Engineer: A strand tyrosine, with isoleucine and leucine side chains nearby, marks our site on the bacterial ATP synthase epsilon chain. The binder is an antibody Fv, numbered sequentially along each chain.

Target: MAEAKKTIHLELITPSEIAIHRDVYSIIAPGIDGYLGILPGHTNLITSLKPGKLILKFGEEEKVLRIGSGYLEVTPAQVILLTEFVKVSEEEREEMEKWAIEYEPHE

Starting Fv: VH: QVQLVQSGAEVKKPGASVKVSCKGSGYIFTNSLMHWVRQAPGQRLEWIGEINTNNGRTKYNQKFKGRVTLTVDISASTAYMELSSLRSEDTAVYYCARFELRRLELIWGQGTLVTVSS VL: DVVMTQSPLSLPVTPGEPASISCRSSQSLLETLGLNFLNWYLQKPGQSPQLLIYGTSKRASGVPDRFSGSGSGTDFTLKISRVEAEDVGVYYCMQLTFDGVTFGQGTKVEIK

Modelled complex:
Amino acid sequence: MAEAKKTIHLELITPSEIAIHRDVYSIIAPGIDGYLGILPGHTNLITSLKPGKLILKFGEEEKVLRIGSGYLEVTPAQVILLTEFVKVSEEEREEMEKWAIEYEPHE
Amino acid sequence: QVQLVQSGAEVKKPGASVKVSCKGSGYIFTNSLMHWVRQAPGQRLEWIGEINTNNGRTKYNQKFKGRVTLTVDISASTAYMELSSLRSEDTAVYYCARFELRRLELIWGQGTLVTVSS
Amino acid sequence: DVVMTQSPLSLPVTPGEPASISCRSSQSLLETLGLNFLNWYLQKPGQSPQLLIYGTSKRASGVPDRFSGSGSGTDFTLKISRVEAEDVGVYYCMQLTFDGVTFGQGTKVEIK
């Protein structure tokens, strides 16, 4: 039996107000100084992102999203990724919109 | 909960330097972008620069090139802005402001009045 | 560099009447490799600026629903549906880009 893997709570935010929150095993993001790999327990970090690929691992699957410029914040509780846009296929867009509907930030 | 408390007002002569402090609390200090902004009397808000409190990386408004230095003291949870070669035009209220990522928001300190006069 | 231009710069109002402030960016914010987030701040006399609207149209916590924001690309608007005496002060639009923070000139709202 494989041991249960720890996850990272990701919040992906765009100006169009698509707010997506998912638990993932890892995040690979296009940092301004090179690609960053984020695993559970990563130290605190805030950095700028350049346009490029965002790679998310979900169990056995890997999803590759194209993102714009943005920022990445890593804390013990979560990772917040703000980006200008996310480019996905039409099928993936429908799934992403479903995630956004299920997550609505309140202040 | 998030608070930025700045050092007190200062009076300086032309040609001197000033160092304004900004102590942060209620958040993880080393996981922050700290901005500095000034407002001369009757004038618009003017961005001076930012410092990444995690790695010390800075960006400066070119207007202040060579005269401003942003630093942090992690152990004291304090950011500093030093402005040298002061002129009367540098008379302003100087603010520190913490960048909050989710809303691209600045959370402001109370401001520090710096007066440059002979 | 991105320049944010507000109009009007001075806005005398009568309490109970609507008010509208525009902010225009010199470049489309999407095309500058920055985030397309436009924020509105109110600076009341003797105070630090306080957030009203973020992300073009979202009200910050505690901001009354008489405030609303809209716009896209280069043109953005802040509206107050019914001005109250407590709404006096200077209103600023603000954009964050990779190159830094840009503010509009401010719009001074005051009671006639």
């Amino acid at each position: 039996m494989a041991e249960a893997k720890k996850t990272i709570h990701l919040e992906l935010i765009t100006p169009s107000e698509i707010a997506i929150h998912r638990d993932v095993y890892s995040i690979i993001a296009p940092g301004i100084d090179g690609y960053l790999g984020i695993l559970p327990g990563h130290t605190n970090l805030i950095t700028s992102l350049k346009p490029g690929k965002l790679i998310l691992k979900f169990g056995e699957e890997e999803k590759v999203l194209r993102i714009g410029s943005g920022y990445l914040e890593v804390t013990p509780a979560q990772v917040i990724l703000l980006t200008e846009f996310v480019k996905v296929s039409e099928e993936e867009r429908e799934e992403m919109e479903k995630w956004a509907i299920e997550y609505e930030p309140h202040e | 909960q998030v608070q930025l408390v700045q050092s007190g007002a200062e009076v300086k002569k032309p040609g001197a330097s000033v160092k304004v402090s900004c102590k942060g609390s209620g958040y993880i200090f080393t996981n922050s972008l700290m901005h500095w902004v000034r407002q001369a009397p009757g004038q618009r808000l003017e961005w001076i620069g930012e410092i990444n409190t995690n790695n010390g990386r800075t960006k400066y408004n070119q207007k202040f090139k060579g005269r401003v230095t942003l630093t942090v003291d992690i152990s004291a949870s304090t950011a500093y802005m030093e402005l040298s070669s002061l002129r009367s035009e540098d008379t302003a209220v100087y603010y520190c402001a913490r960048f909050e990522l989710r809303r691209l928001e600045l959370i402001w300190g109370q401001g520090t009045l710096v007066t440059v006069s002979s | 560099d991105v320049v944010m231009t507000q109009s009007p710069l001075s806005l005398p109002v009568t309490p109970g009447e609507p008010a509208s402030i525009s902010c225009r960016s010199s470049q489309s914010l999407l095309e500058t490799l920055g985030l397309n987030f436009l924020n509105w701040y109110l600076q009341k006399p003797g105070q630090s600026p306080q957030l009203l609207i973020y992300g073009t149209s979202k009200r910050a916590s505690g901001v009354p629903d008489r405030f609303s924001g809209s716009g896209s690309g280069t043109d953005f608007t802040l509206k107050i549906s019914r001005v109250e005496a407590e709404d006096v002060g200077v209103y600023y639009c603000m954009q964050l880009t990779f190159d830094g923070v840009t503010f509009g000139q401010g719009t001074k709202v005051e009671i006639k």

Analyst: That tyrosine is target Y71. Every complex here is modelled, and every outcome is predicted from those models rather than measured.

Engineer: What does heavy L33N with light F98T do?

Analyst: These sit in CDR-H1 and CDR-L3, but the starting Fv has no reliable placement, so their contacts are unknown. The mutant is expected to be a weaker binder. It has no settled pose either, leaving the cause open, and the start remains the current lead.

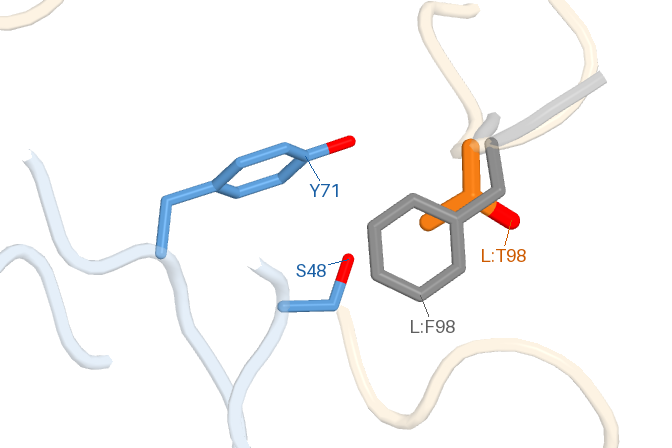
Light F98T near target S48 and Y71, with the old binder laid onto the new pose, the old side chain gray, the new one orange and target residues blue. These views use one predicted model apiece and draw its polar contacts as dashes; the text follows the consensus of the predictions, so the two can differ.

Engineer: And heavy R102A with light K58N?

Analyst: These remove positive charges from CDR-H3 and CDR-L2, again with no dependable contacts to consult. A weaker binder is expected. The placement stays uncertain, so neither substitution can be singled out.

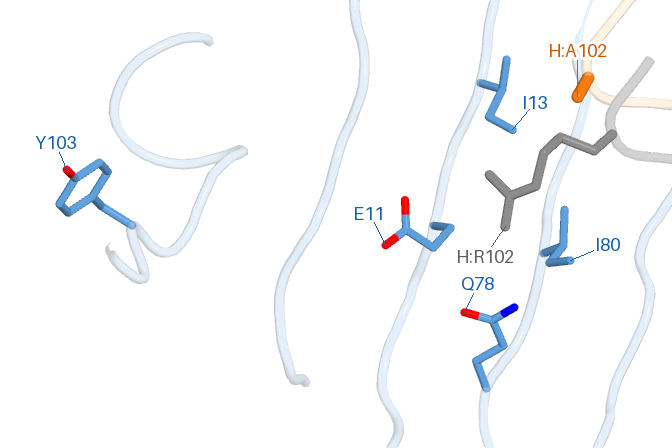
Heavy R102A with target E11, I13, Q78, I80 and Y103.

Engineer: What about light L33D alone?

Analyst: This CDR-L1 leucine's partners are likewise unknown. The mutant is expected to be a stronger binder and becomes the current lead. The complex now has a credible pose, although the aspartate makes no lasting target contact. It may suit an exposed loop near target K87 better than leucine does.

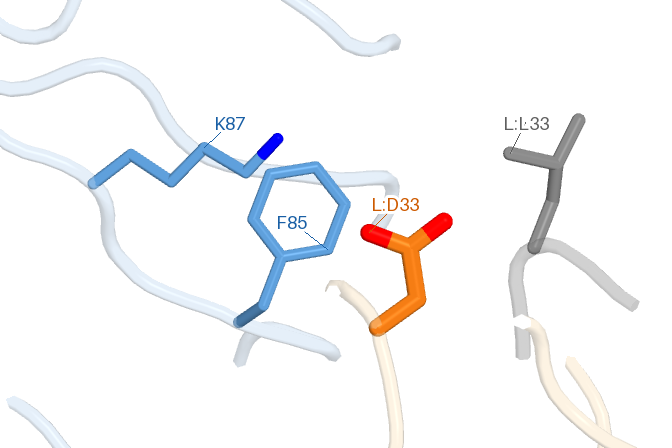
Light L33D near target F85 and K87, with the old binder laid onto the new pose.

Engineer: How does heavy S32I with light F37P fare?

Analyst: Heavy S32 grazes target I46, while light F37, in CDR-L1, rests against target P15 and L82. This is expected to be a much weaker binder, and it no longer docks convincingly. Proline may remove aromatic packing and distort the loop, or isoleucine may crowd a small space.

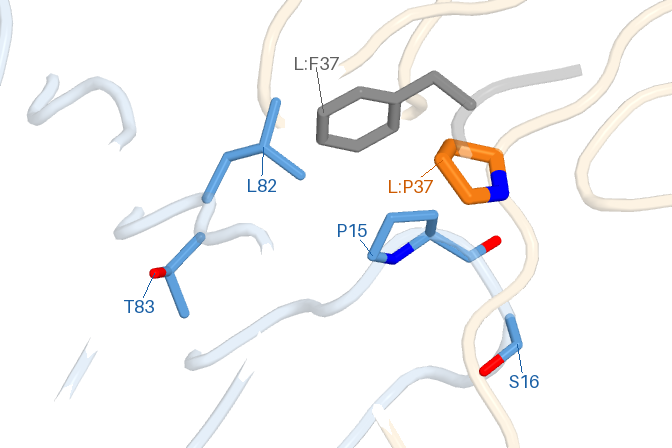
Light F37P, laid onto the earlier design's pose, with target P15, S16, L82 and T83.

Engineer: What happens with heavy L33I/N54L?

Analyst: Heavy L33 lies against target I46 and Y71, and heavy N54, in CDR-H2, brushes target N44, L45 and I46. The pair is expected to give a far weaker binder. No trustworthy pose remains to show whether the altered branching or the lost amide matters more.

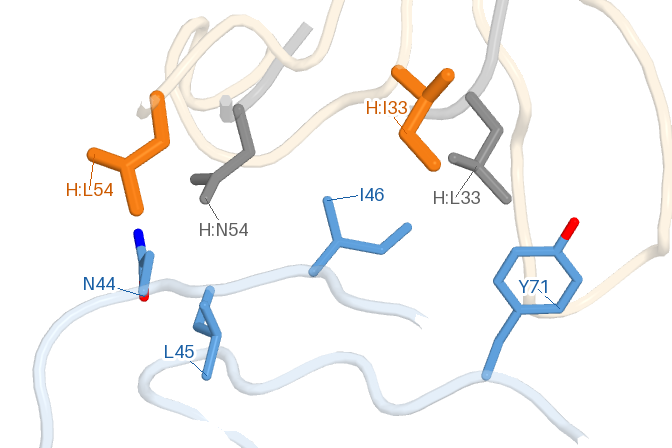
Heavy L33I/N54L with target N44, L45, I46 and Y71.

Engineer: And heavy L33V by itself?

Analyst: It shortens the same leucine that meets target I46 and Y71. A much weaker binder is expected, and the placement becomes uncertain. Valine probably lacks the reach to span those two side chains.

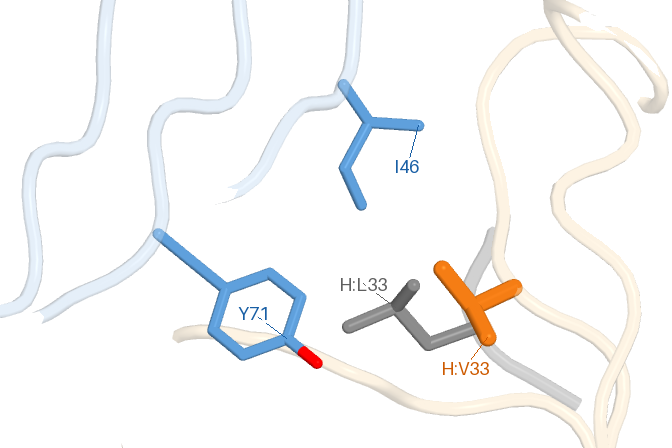
Heavy L33V with target I46 and Y71.

Engineer: What about heavy T30S with light T56I?

Analyst: Neither threonine, in CDR-H1 or CDR-L2, touches the target consistently. The mutant is expected to be a stronger binder, so both substitutions join the current lead. The new residues make no steady contact either, so contacts do not explain the gain.

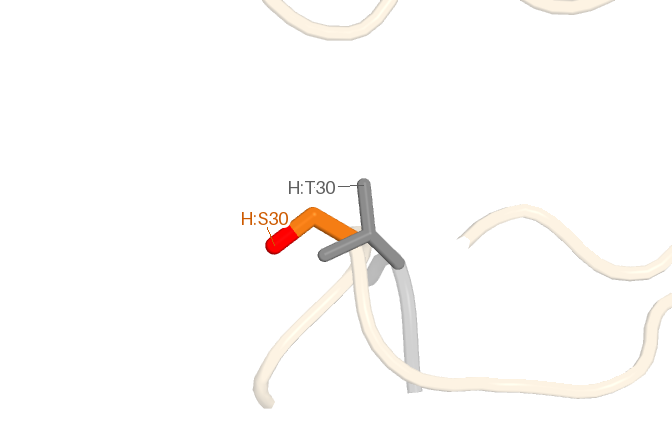
Heavy T30S, with no target residue close enough to be drawn.

Engineer: Suppose heavy L33I comes with light L29Y.

Analyst: Heavy L33 still meets target I46 and Y71, and light L29, in CDR-L1, skims target E84. This is expected to be about as strong a binder, and the current lead stays. Isoleucine keeps both partners, while the tyrosine finds none. A side chain of leucine's size seems acceptable at heavy 33. That casts suspicion on heavy N54L earlier, though the backgrounds differ.

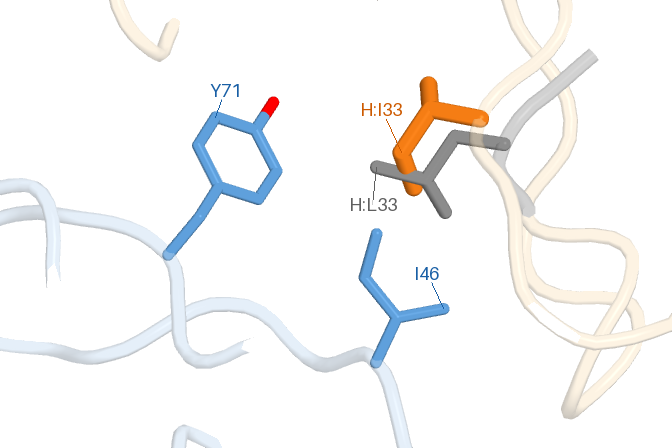
Heavy L33I with target I46 and Y71.

Engineer: What do heavy K59N and light L35K do together?

Analyst: Heavy K59, in CDR-H2, just reaches target S48. Light L35, in CDR-L1, covers target Y71, L82, T83 and E84. A comparable binder is expected, so neither is kept. The asparagine loses contact, and the new lysine only brushes target P15 and E84. Light F37 gains packing against target T83 and E84, which may compensate.

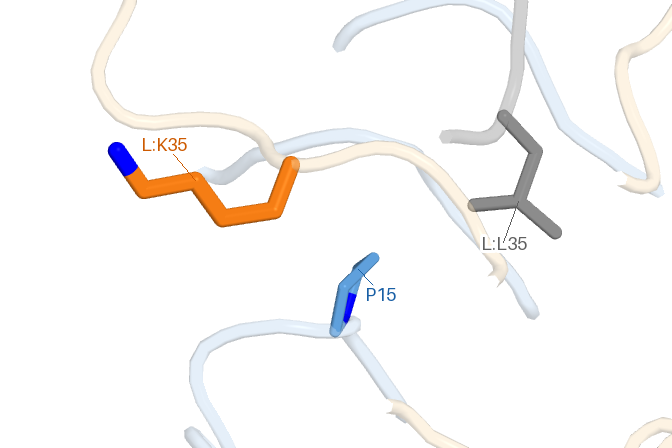
Light L35K near target P15, with the old binder laid onto the new pose.

Engineer: How about heavy L104A with light T32G?

Analyst: Heavy L104, in CDR-H3, presses on target L82, and light T32, in CDR-L1, grazes target E84. The result is expected to be a stronger binder and becomes the current lead. Alanine scarcely reaches L82, and glycine has no steady partner. Heavy L101 gains target L72 and heavy R102 gains target I13, while light L35 stops packing against target L82 and T83. Smaller side chains may let CDR-H3 settle closer, but neither substitution can take the credit alone.

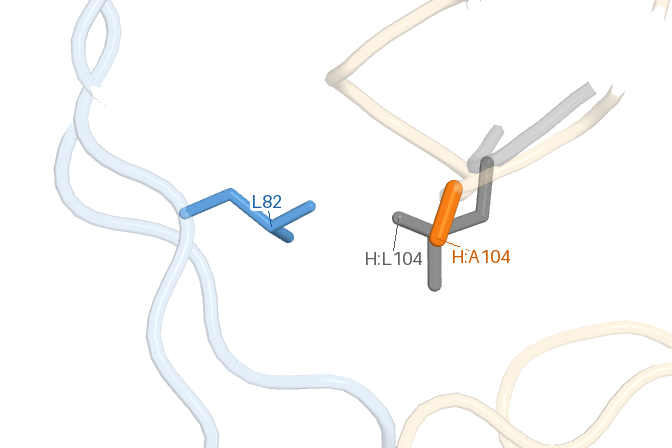
Heavy L104A with target L82.

Engineer: What does heavy R57H change?

Analyst: This CDR-H2 arginine forms a salt bridge with target D33. The mutant is expected to be a similarly strong binder and is not carried forward. Histidine holds no contact, so the bridge seems to add little, as is common when charges can be satisfied by water.

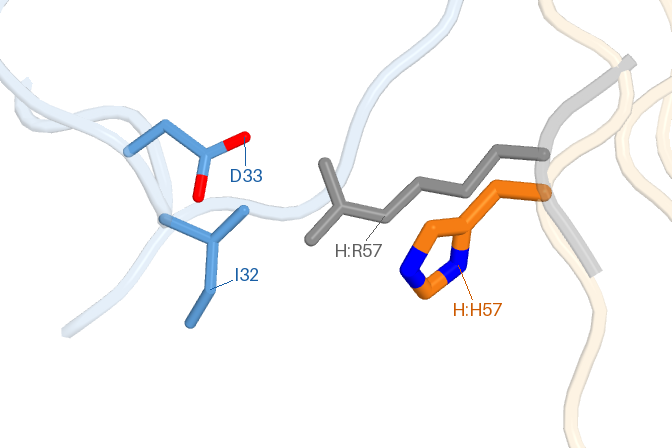
Heavy R57H with target I32 and D33.

Engineer: And heavy L101V with light F37Y?

Analyst: Heavy L101 lies across target Y71, L72, E73 and I80, and light F37 across target P15, L82, T83 and E84. Neither a stronger nor a weaker binder is expected, so the current lead stands. Valine keeps only E73, and tyrosine keeps P15 and L82. The ring may preserve the packing that matters, but the contacts do not explain why the losses cost so little.

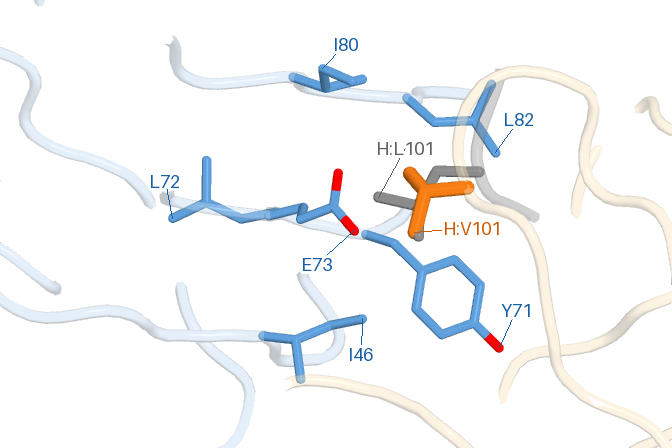
Heavy L101V with target I46, Y71, L72, E73, I80 and L82.

Engineer: What comes of heavy F99S?

Analyst: This CDR-H3 phenylalanine sits against target Y71. With serine, the Fv is expected to be a far weaker binder. The contact disappears, the pose shifts, and heavy L101 loses target L72 and E73. Nonpolar bulk beside Y71 probably helps seat the loop.

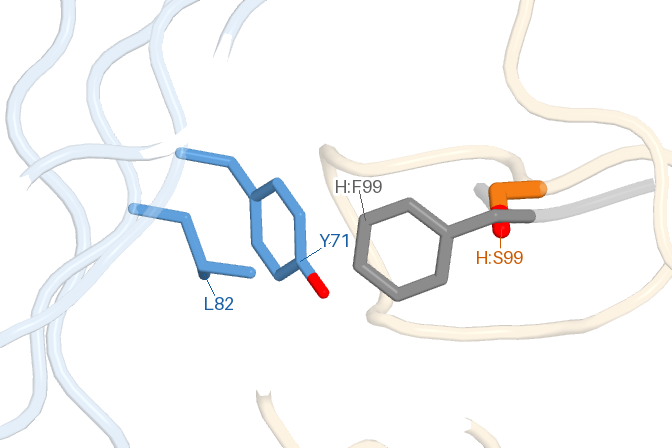
Heavy F99S with target Y71 and L82.

Engineer: How does heavy N31Q/R102Y compare?

Analyst: Heavy N31, in CDR-H1, nestles against target N44, L45 and I46 and hydrogen-bonds to the backbone of L45, I46 and V74. Heavy R102 forms a salt bridge with target E11 and lies along I13 and I80. A much weaker binder is expected. Glutamine loses I46, including its backbone bond, and picks up target E73, while tyrosine keeps only I13. Heavy L101 loses target L72 and E73, although heavy N54 and K59 gain contacts. The longer amide may fit the backbone poorly, the lost charge may matter, or both.

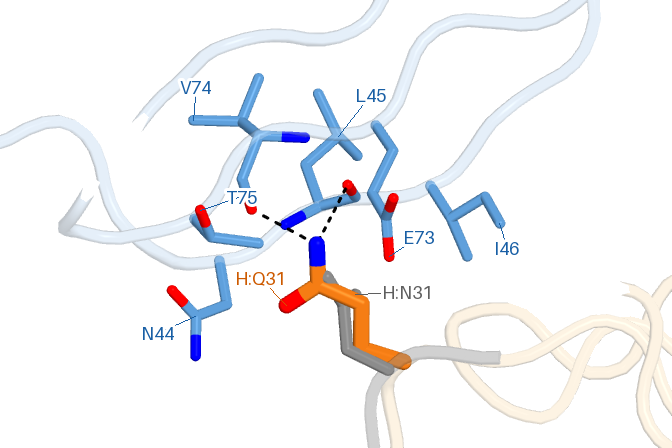
Heavy N31Q with target N44, L45, I46, E73, V74 and T75.

Engineer: What about heavy S32V with light F37T?

Analyst: Heavy S32 lightly touches target I46, and light F37 spans target P15, L82, T83 and E84. This mutant is expected to be a weaker binder. Valine still only grazes I46, while threonine retains just P15 and light L35 regains target L82. Losing the ring is the likelier cause, though both mutants that remove it also enlarge heavy S32.

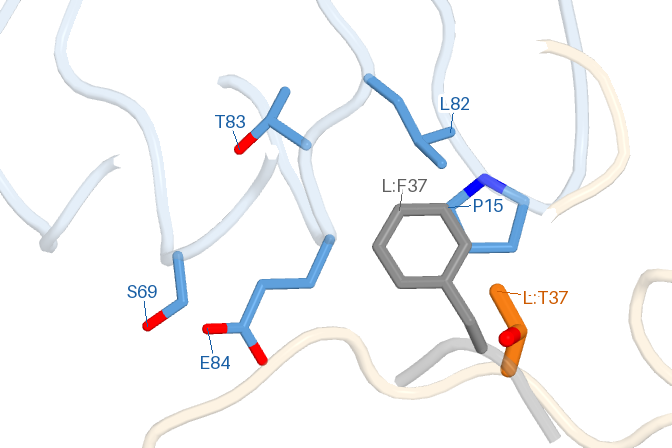
Light F37T with target P15, S69, L82, T83 and E84.

Engineer: And heavy I28L with light T97Y?

Analyst: Heavy I28, in CDR-H1, skims target N44 and T75, and light T97, in CDR-L3, skims target Y71. An about equally strong binder is expected, and neither is adopted. Leucine settles against N44, but the tyrosine still hardly meets Y71, suggesting that both positions are peripheral.

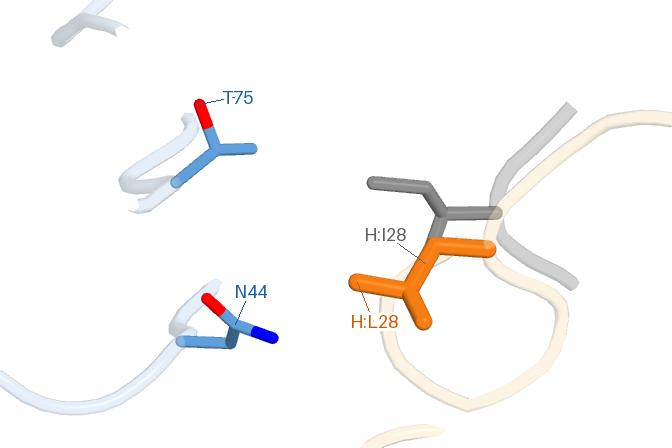
Heavy I28L with target N44 and T75.

Engineer: What does heavy F99L with light L35T do?

Analyst: Heavy F99 rests on target Y71, and light L35 on target S69, Y71 and E84. The mutant is expected to be a stronger binder and becomes the current lead. Leucine keeps the Y71 packing, so heavy 99 apparently needs no ring, and threonine meets target P15 instead. Heavy E50 and K59 gain hydrogen bonds to Y71 and heavy N54 packs against target I46, though heavy L101 loses target L72 and E73. Less bulk around Y71 may let polar partners reach it, but the two substitutions cannot be separated.

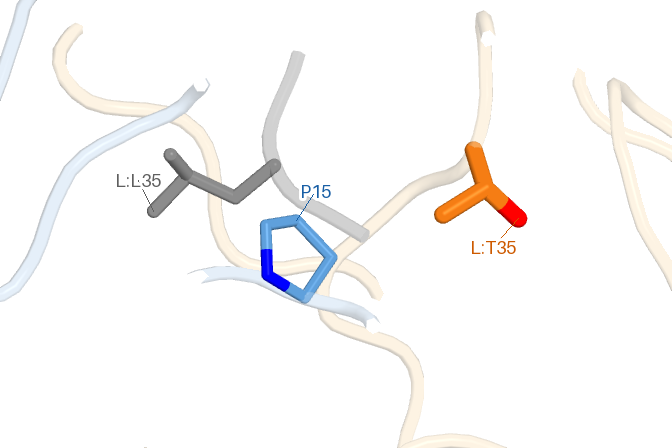
Light L35T near target P15, with the old binder laid onto the new pose.

Engineer: Which design is best overall?

Analyst: That one, carrying heavy T30S/F99L/L104A and light T32G/L33D/L35T/T56I. It is expected to be a far stronger binder than the start, with a confidently modelled interface.

Final Fv: VH: QVQLVQSGAEVKKPGASVKVSCKGSGYIFSNSLMHWVRQAPGQRLEWIGEINTNNGRTKYNQKFKGRVTLTVDISASTAYMELSSLRSEDTAVYYCARLELRRAELIWGQGTLVTVSS VL: DVVMTQSPLSLPVTPGEPASISCRSSQSLLEGDGTNFLNWYLQKPGQSPQLLIYGISKRASGVPDRFSGSGSGTDFTLKISRVEAEDVGVYYCMQLTFDGVTFGQGTKVEIK

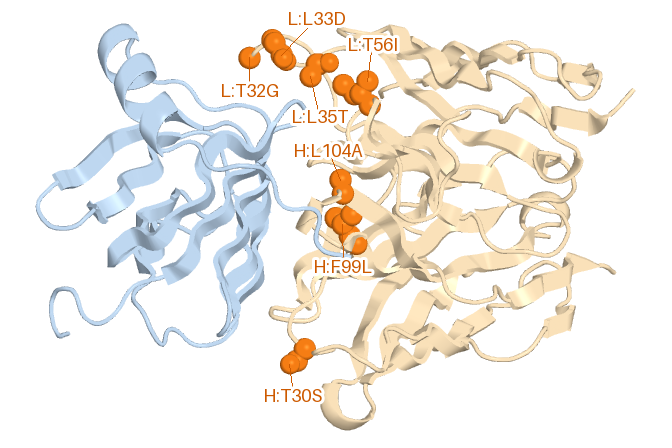
The whole final complex, with the target pale blue, the binder pale orange and side chains that differ from the start as orange spheres.

Engineer: So what does this target want from a binder?

Analyst: The predictions favor nonpolar side chains around target Y71, from heavy L33, L99 and L101 and light F98, with hydrogen bonds from heavy E50 and K59. They favor an aromatic ring at light 37 over target P15 and L82, a short amide at heavy 31 against the target backbone, and arginine at heavy 102 beside target E11, although those three preferences rest on paired substitutions. The salt bridge from heavy R57 appears optional, and small residues at heavy 104 and light 32 do well together.

They disfavor valine at heavy 33, serine at heavy 99, heavy L33I/N54L, heavy N31Q/R102Y, and losing the light 37 ring while enlarging heavy 32. Trimming bulk can improve predicted binding, provided the nonpolar packing around target Y71 survives.